# Designing a minibinder for a nuclear transport factor 2 family protein

The target is a nuclear transport factor 2 family protein from Pseudomonadota.

Target sequence: MAMTEDHTNAAAVKETLDGLIHGVSGHSFEVLDSLYHRDMRTYLLLNDGTLMRNDKKGFMAFIKNNMGALKDDDPWVKYHLVEADDTHGHIVVSRKNDATGRYQLISLSIDFVFEDGRWQITREVIMTRDAATDA

Starting minibinder: MSETIEVESEKRVGDKVIEIEAELEKDGDITEMDGVAYVFDKDDPEDPEFTFMIEKEFEGVDDPEEMVEEVFDAVEEVVRLR

Folding the sequences together gives this model.
């Protein structure tokens, strides 16, 4: 039975995401820009079934205009799945956010590629789980 | 069998203007929406601060305005204007 290098790559991709999650309010726009692949796509599925999509340009514009609102001084984070091989990574993670005065559970499925000597996000699927508020 | 309905609508919320341009697919009832949302600062109405594509499926809604209003509510929540 062979142990693979996947656990080493999984640790590296998780460290990349940990750095993003825990340092978002302290990151410059240039640092954040380097973490997202040029061909990345985001998909936000709201609890009412509305799907909102963006490419990198649109997502970075949203971040630039909403960075203060995305600040979280003490993030709650739970990793459900962390996988990687030499070139691709995948993380399923949940976060909690109450910045709007409502408690929201946010689940994310995040894909990565290893390119240009670093892990870069190529896809984020974001699902809000506030079932009690708007249907 | 299906028909396409085009919708353009704006809503001012505080210091922002939200514009939705979308197509609705109707097969009896309205079943799908596909479009773009633009968010403007009220003081810069020609350059959106950001945009995103929007899609939504419905289970038998027959009023285009009700459906567009649901999407406005969703956009307002995302940009924290509720």
């Amino acid at each position: 039975m062979a142990m693979t290098e996947d656990h080493t790559n999984a640790a590296a991709v998780k460290e990349t995401l940990d750095g993003l999650i825990h340092g978002v309010s302290g990151h410059s726009f240039e640092v954040l820009d380097s973490l997202y692949h040029r061909d990345m796509r985001t998909y936000l599925l709201l609890n009412d079934g509305t799907l909102m999509r963006n490419d990198k340009k649109g997502f970075m514009a949203f971040i630039k205009n909403n960075m203060g609102a995305l600040k979280d001084d003490d993030p709650w984070v739970k990793y459900h799945l962390v996988e990687a091989d030499d070139t691709h990574g995948h993380i399923v993670v949940s976060r909690k956010n109450d910045a709007t005065g409502r408690y929201q559970l946010i689940s994310l499925s995040i894909d990565f590629v290893f390119e240009d000597g670093r892990w870069q996000i190529t896809r984020e699927v974001i699902m809000t789980r506030d079932a009690a508020t708007d249907a | 069998m299906s028909e396409t309905i085009e919708v353009e609508s704006e809503k001012r919320v505080g210091d922002k203007v939200i514009e939705i341009e979308a197509e609705l697919e109707k097969d009896g009832d309205i079943t799908e929406m596909d479009g773009v949302a633009y968010v403007f600062d009220k003081d810069d109405p020609e350059d959106p601060e950001f945009t995103f594509m929007i899609e939504k499926e419905f289970e038998g809604v027959d009023d285009p305005e009700e459906m567009v209003e649901e999407v406005f509510d969703a956009v307002e929540e995302v940009v924290r204007l509720r």

Every structure and binding outcome here comes from computation rather than experiment.

1. What happens when the binder takes I54M in its fourth strand and R80L in its tail loop? The predicted effect is negative. Position 54 only grazes the target's L51 and M52 with either side chain. R80 rests against the target's A69, whereas leucine finds no lasting partner, and a new contact between the binder's E49 and the target's N65 does not make up the difference. Either mutation could be responsible, and the starting design remains the current lead.

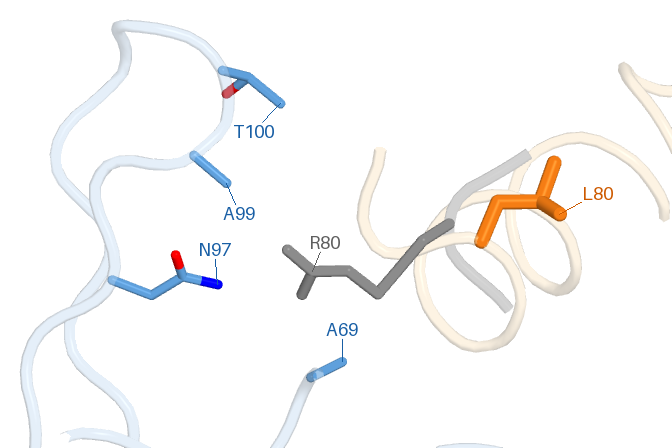
R80L near the target's A69, N97, A99 and T100, with the old side chain in gray, the new one in orange and target residues in blue. Each close-up shows one of several predicted models, with close polar atoms joined by dashes; the text follows the consensus of the predictions, so the two can differ.

2. How do E70L and A74L, both in the binder's helix, fare? They are predicted to impair binding severely. Leucine at 74 adds the target's L46 to alanine's contact with T50, but position 70 gives up its faint touch on the target's D48, and the binder's K56 stops packing against that aspartate. Two greasy side chains may be poor neighbors for an acidic loop, though the contacts do not fully explain so large a drop.

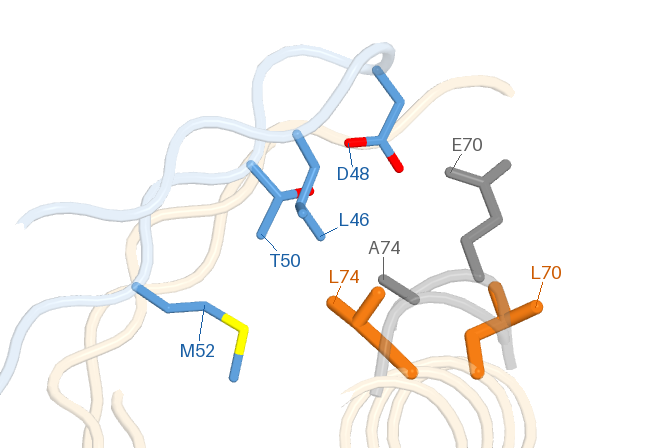
A74L and E70L with the target's L46, D48, T50 and M52.

3. What about R80M on its own? Predicted binding is essentially unchanged, so the current lead stays. Methionine leaves the target's A69 and merely brushes A99. The arginine's contact therefore seems dispensable, which suggests that losing it is not the whole explanation for trial 1.

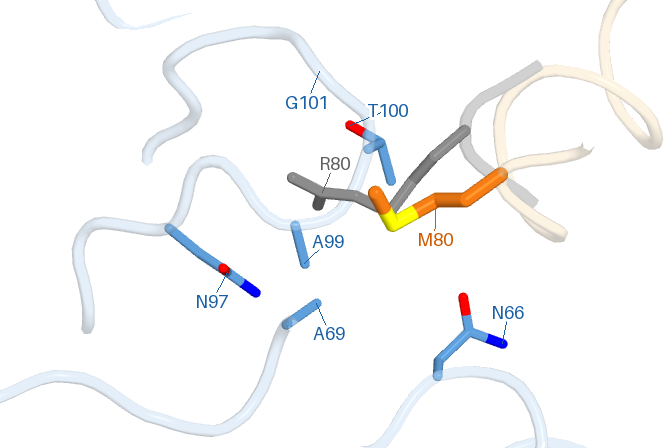
R80M near the target's N66, A69, A99 and T100.

4. What does K56N do to the binder's fourth strand? It is expected to hurt badly, and no reliable bound arrangement emerges. Lysine lies against the target's D48 and T50 and forms a salt bridge with D48. Asparagine is shorter and uncharged, so it probably lacks both the reach and the attraction that secure this end of the strand.

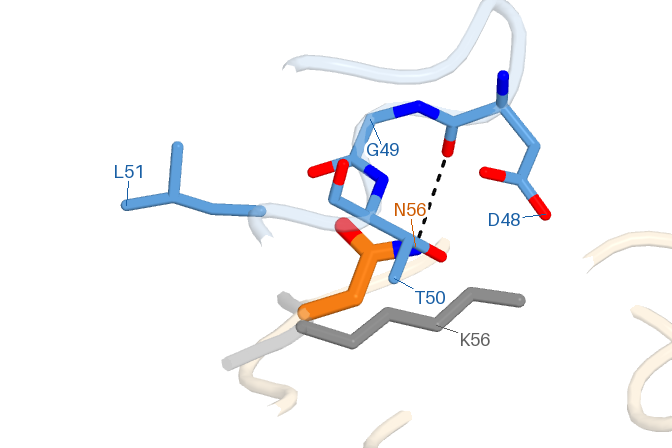
K56N beside the target's D48, G49, T50 and L51.

5. And E55P, one position earlier? The predicted effect is strongly negative, again without a dependable docked structure. E55 makes a backbone hydrogen bond with the target's L51, packs against it and forms a salt bridge with the target's R53. Proline has neither a charge nor a backbone NH, and its ring fits poorly in a paired strand, so it likely disrupts the way the two proteins' strands join.

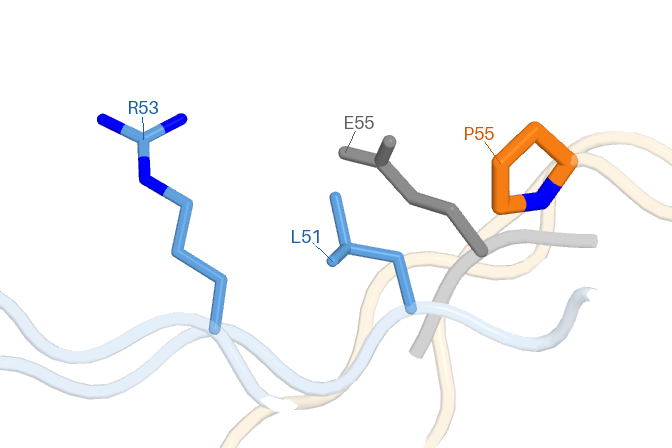
E55P with the target's L51 and R53.

6. How does the binder's helix respond to A74T? Binding is expected to stay about level, and the mutation is not kept. Threonine preserves the contact with the target's T50 and hydrogen-bonds to D48, while the binder's V78 gains a backbone hydrogen bond to the target's N66. Meanwhile, the binder's K56 and V78 lose their packing on the target's D48 and L46, respectively. The gains and losses may simply cancel.

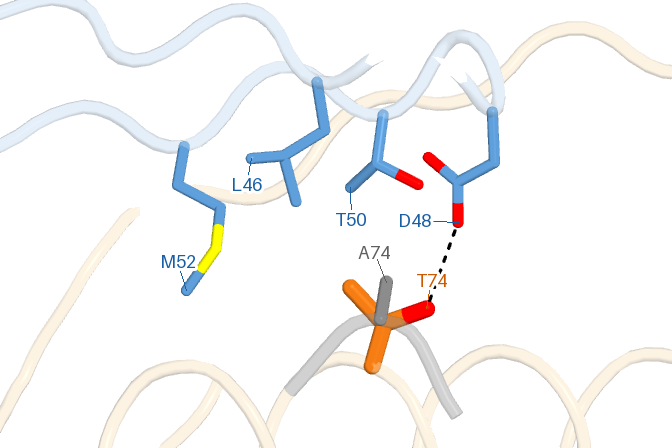
A74T among the target's L46, D48, T50 and M52.

7. What comes of E49P in the binder's fourth strand? It makes no appreciable predicted difference and is left behind. Glutamate only skims the target's A61 and N65, and proline has no consistent contact. Unlike position 55, this site makes no backbone bond to the target, which probably explains why proline is tolerated.

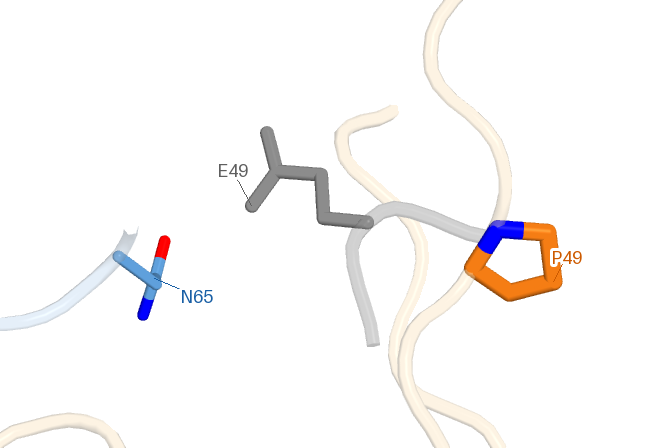
E49P near the target's N65.

8. What if the binder gets two tryptophans, E55W and V78W? The pair is predicted to diminish binding. W55 keeps its backbone bond and packing with the target's L51 but loses the salt bridge to R53. V78 sits against a hydrophobic patch formed by the target's L44, L46, M52 and F62, where tryptophan trades L46 for T100. The lost charge pair or the extra bulk could be the cost, despite new contacts from the binder's F52 and R80 to the target's N54 and N66, respectively.

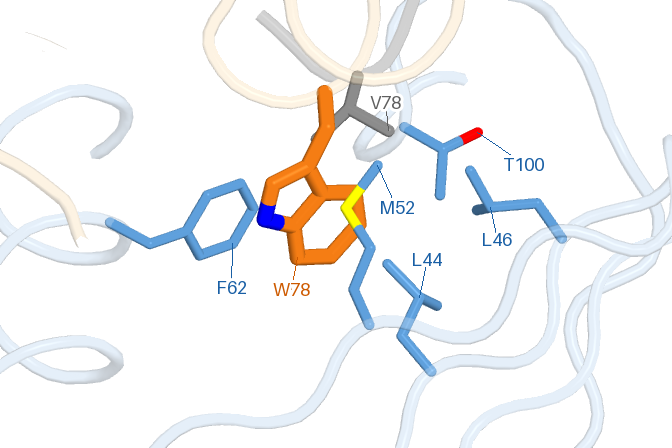
V78W with the target's L44, L46, M52, F62 and T100.

9. What does F52W bring to the binder's fourth strand? It is predicted to improve binding and becomes the current lead. Phenylalanine packs only against the target's M52, while tryptophan also reaches T42, R53, N54, F59 and F62. Its larger ring appears to fill the space between the target's sheet and helix. Elsewhere, the binder's K56 gains a hydrogen bond to the backbone of the target's D48 and the binder's E49 settles against the target's N65, although the binder's A74 eases away from the target's T50.

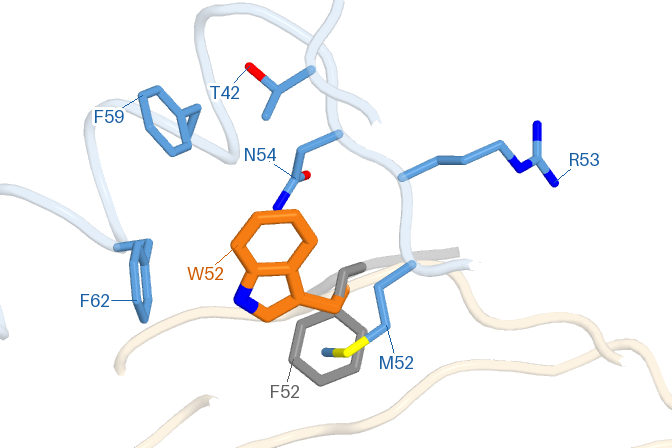
F52W among the target's T42, M52, R53, N54, F59 and F62.

10. How do W52K and E55N compare with this design? They are predicted to impair binding drastically, leaving no trustworthy model of the complex. Lysine replaces the binder's broad aromatic contact with a charge in a largely hydrophobic site, and asparagine cannot form glutamate's salt bridge to the target's R53. Both are plausible causes, and this trial cannot separate them.

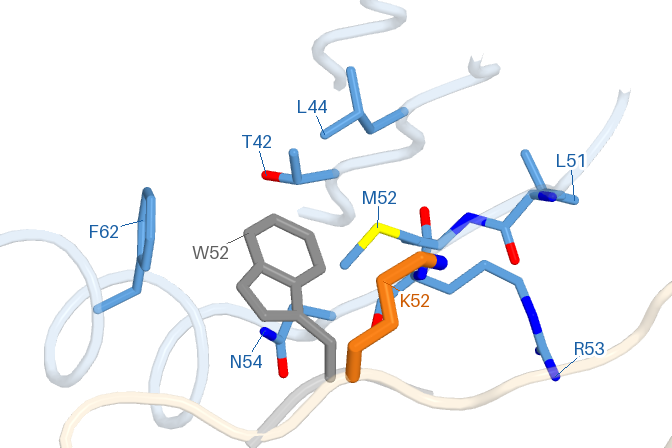
W52K laid onto the earlier design's pose, with the target's T42, L44, M52, R53, N54 and F62.

11. Where do M53L in the binder's strand and V71L in its helix leave things? Predicted binding hardly moves, and neither is adopted. Like methionine, leucine at 53 packs on the target's R53 and keeps the backbone hydrogen bond to it. Position 71 loses a marginal touch on the target's T50, and the binder's V75 slips off the target's M52, apparently at little cost.

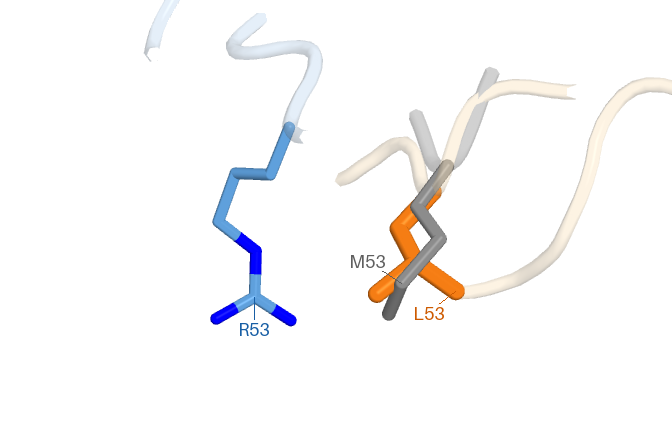
M53L beside the target's R53.

12. What is the effect of E70M with A74V in the binder's helix? The combination is expected to hurt. Position 70 still only grazes the target's D48, and valine at 74 turns light contacts with the target's L46, D48 and T50 into real packing. However, the binder's K56 no longer packs on D48, and its V75 leaves the target's M52. As in trial 2, making both positions more hydrophobic brings no benefit, though neither mutation can be singled out.

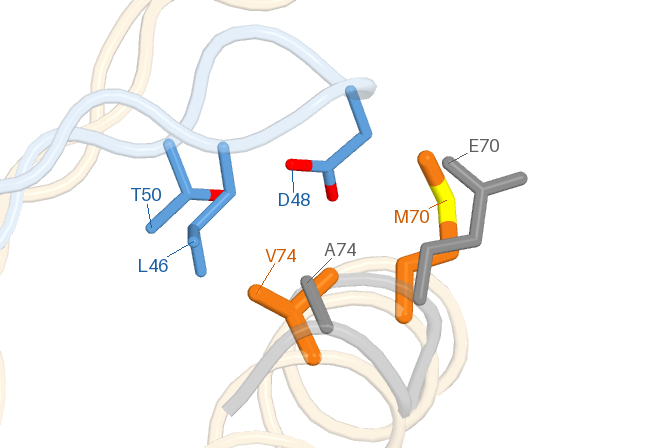
A74V and E70M with the target's L46, D48 and T50.

13. What about E49Y in the binder's strand together with A74E in its helix? The predicted effect is positive, and both join W52 in the current lead. Tyrosine only brushes the target's A61 and N65, where glutamate packed on N65. E74 packs against the target's D48, bringing two negative charges close together, and the binder's E55 shifts its packing from the target's L51 to R53. These contacts do not explain the gain, and neither mutation can take the credit alone.

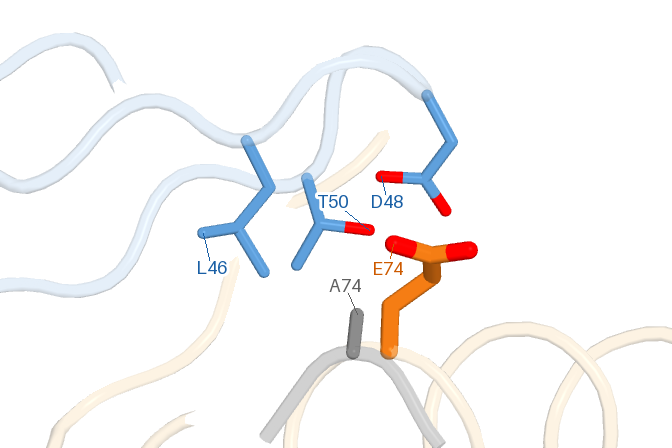
A74E near the target's L46, D48 and T50.

14. Does T51S in the binder's strand change anything? The predicted effect is neutral, so threonine stays. Either residue makes a backbone hydrogen bond to the target's N54, which suggests that threonine's methyl group matters little. Nearby adjustments, including a new salt bridge from the binder's E74 to the target's R102 and lost packing between the binder's I54 and the target's M52, yield no net benefit.

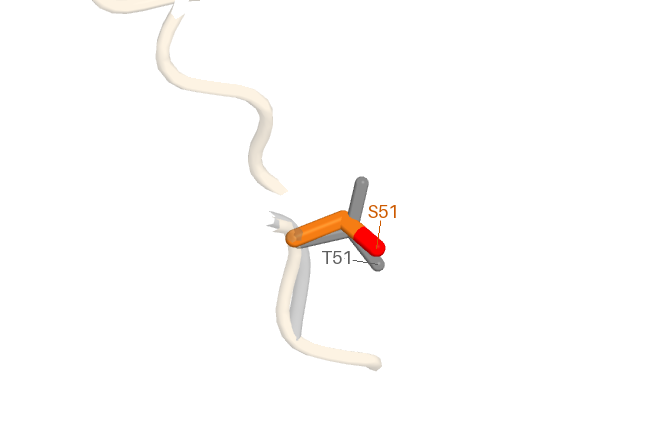
T51S, with no target residue close enough to be drawn.

15. What follows from M53E in the binder's strand and E77R in its helix? Together they are predicted to diminish binding sharply. E53 keeps methionine's contacts and adds salt bridges to the target's R41 and R53. At 77, however, a salt bridge with the target's R102 gives way to arginine facing arginine, even though R77 packs on G101 and R102. The binder's K56 also loses its hydrogen bond to the backbone of the target's D48. The charge reversal is the likelier culprit, but it is not tested alone.

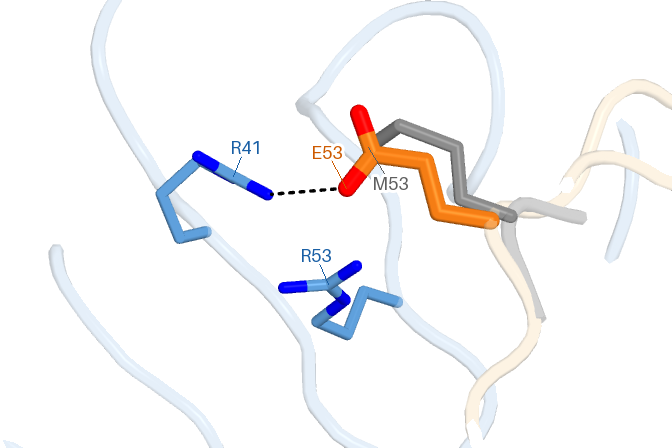
M53E with the target's R41 and R53.

16. How does the binder's strand take F50W and E55S? The pair is predicted to impair binding. F50 lies against the target's helix at A61, F62 and N65, and tryptophan gives up N65. Serine keeps the backbone bond to the target's L51 but loses the packing and salt bridge with R53, while the binder's V78 drifts off the target's L44. The missing salt bridge echoes trial 8, although the larger ring may also contribute.

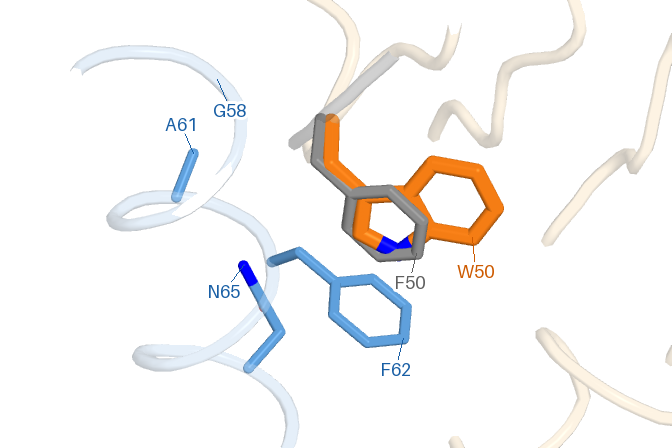
F50W against the target's G58, A61, F62 and N65.

17. What happens with the neighboring binder mutations E55Q and K56Y? The predicted effect is heavily negative, and the binder has no convincing placement on the target. Both charges disappear, ruling out the salt bridges from E55 to the target's R53 and from K56 to its D48. Trial 4 shows that replacing K56 can be enough for such a collapse, though glutamine's share here is unknown.

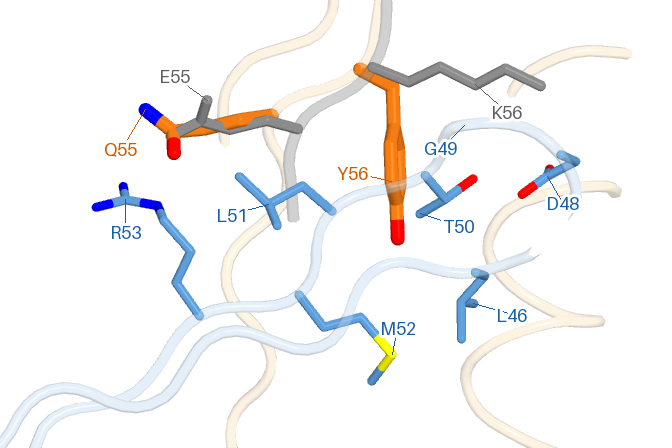
E55Q and K56Y laid onto the earlier design's pose, with the target's D48, T50, L51 and R53.

18. And what of W52Y in the binder's strand? It is expected to hurt greatly, with no credible bound structure. Tyrosine probably cannot match tryptophan's spread across the target's T42, M52, R53, N54, F59 and F62. Size is unlikely to be the whole story, since phenylalanine docks in the starting design. Tyrosine's hydroxyl may sit badly among the nonpolar side chains.

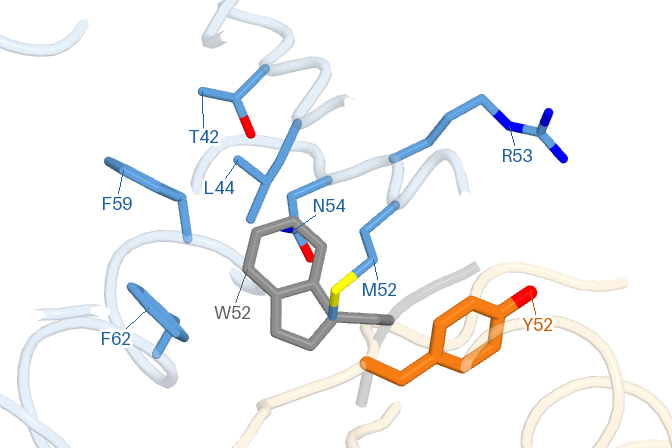
W52Y among the target's T42, L44, M52, R53, N54, F59 and F62.

The best design overall comes from trial 13 and carries E49Y, F52W and A74E. It is predicted to bind far better than the starting design, with a confidently modelled interface.

Final sequence: MSETIEVESEKRVGDKVIEIEAELEKDGDITEMDGVAYVFDKDDPEDPYFTWMIEKEFEGVDDPEEMVEEVFDEVEEVVRLR

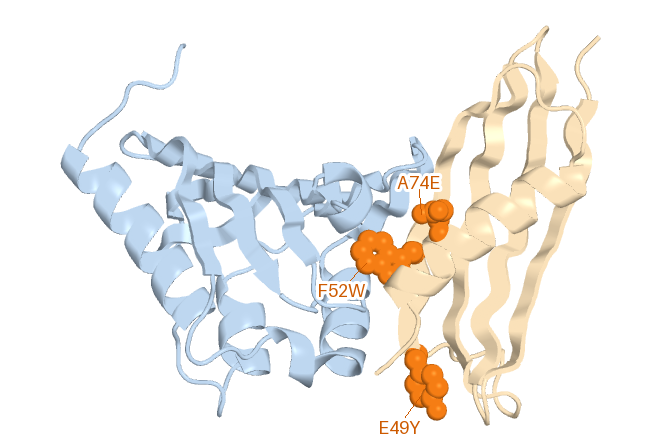
The final complex, with the target in pale blue, the binder in pale orange and the side chains that differ from the start as orange spheres.

So what does this target want? The predictions favor a binder strand that forms backbone hydrogen bonds with the target's L51, R53 and N54, through binder positions 55, 53 and 51. Tryptophan at binder position 52, spanning the target's sheet and helix, is the one improvement traced to a single mutation. The binder's F50 covers the target's A61, F62 and N65, and its compact V78 meets the target's L44, L46 and M52.

Around this core, the predictions favor complementary charges: binder K56 for target D48, binder E55 for target R53, and binder E77 for target R102. The evidence is firmest for K56. Binder positions 49, 51, 53 and 80 tolerate at least some substitution, and Y49 and E74 are supported only as a pair.

The models argue against proline at binder position 55, tyrosine at 52 and asparagine at 56. Combined mutations also caution against lysine at 52, losing the negative charge at 55 or 77, tryptophan at 50 or 78, and making 70 and 74 more hydrophobic together.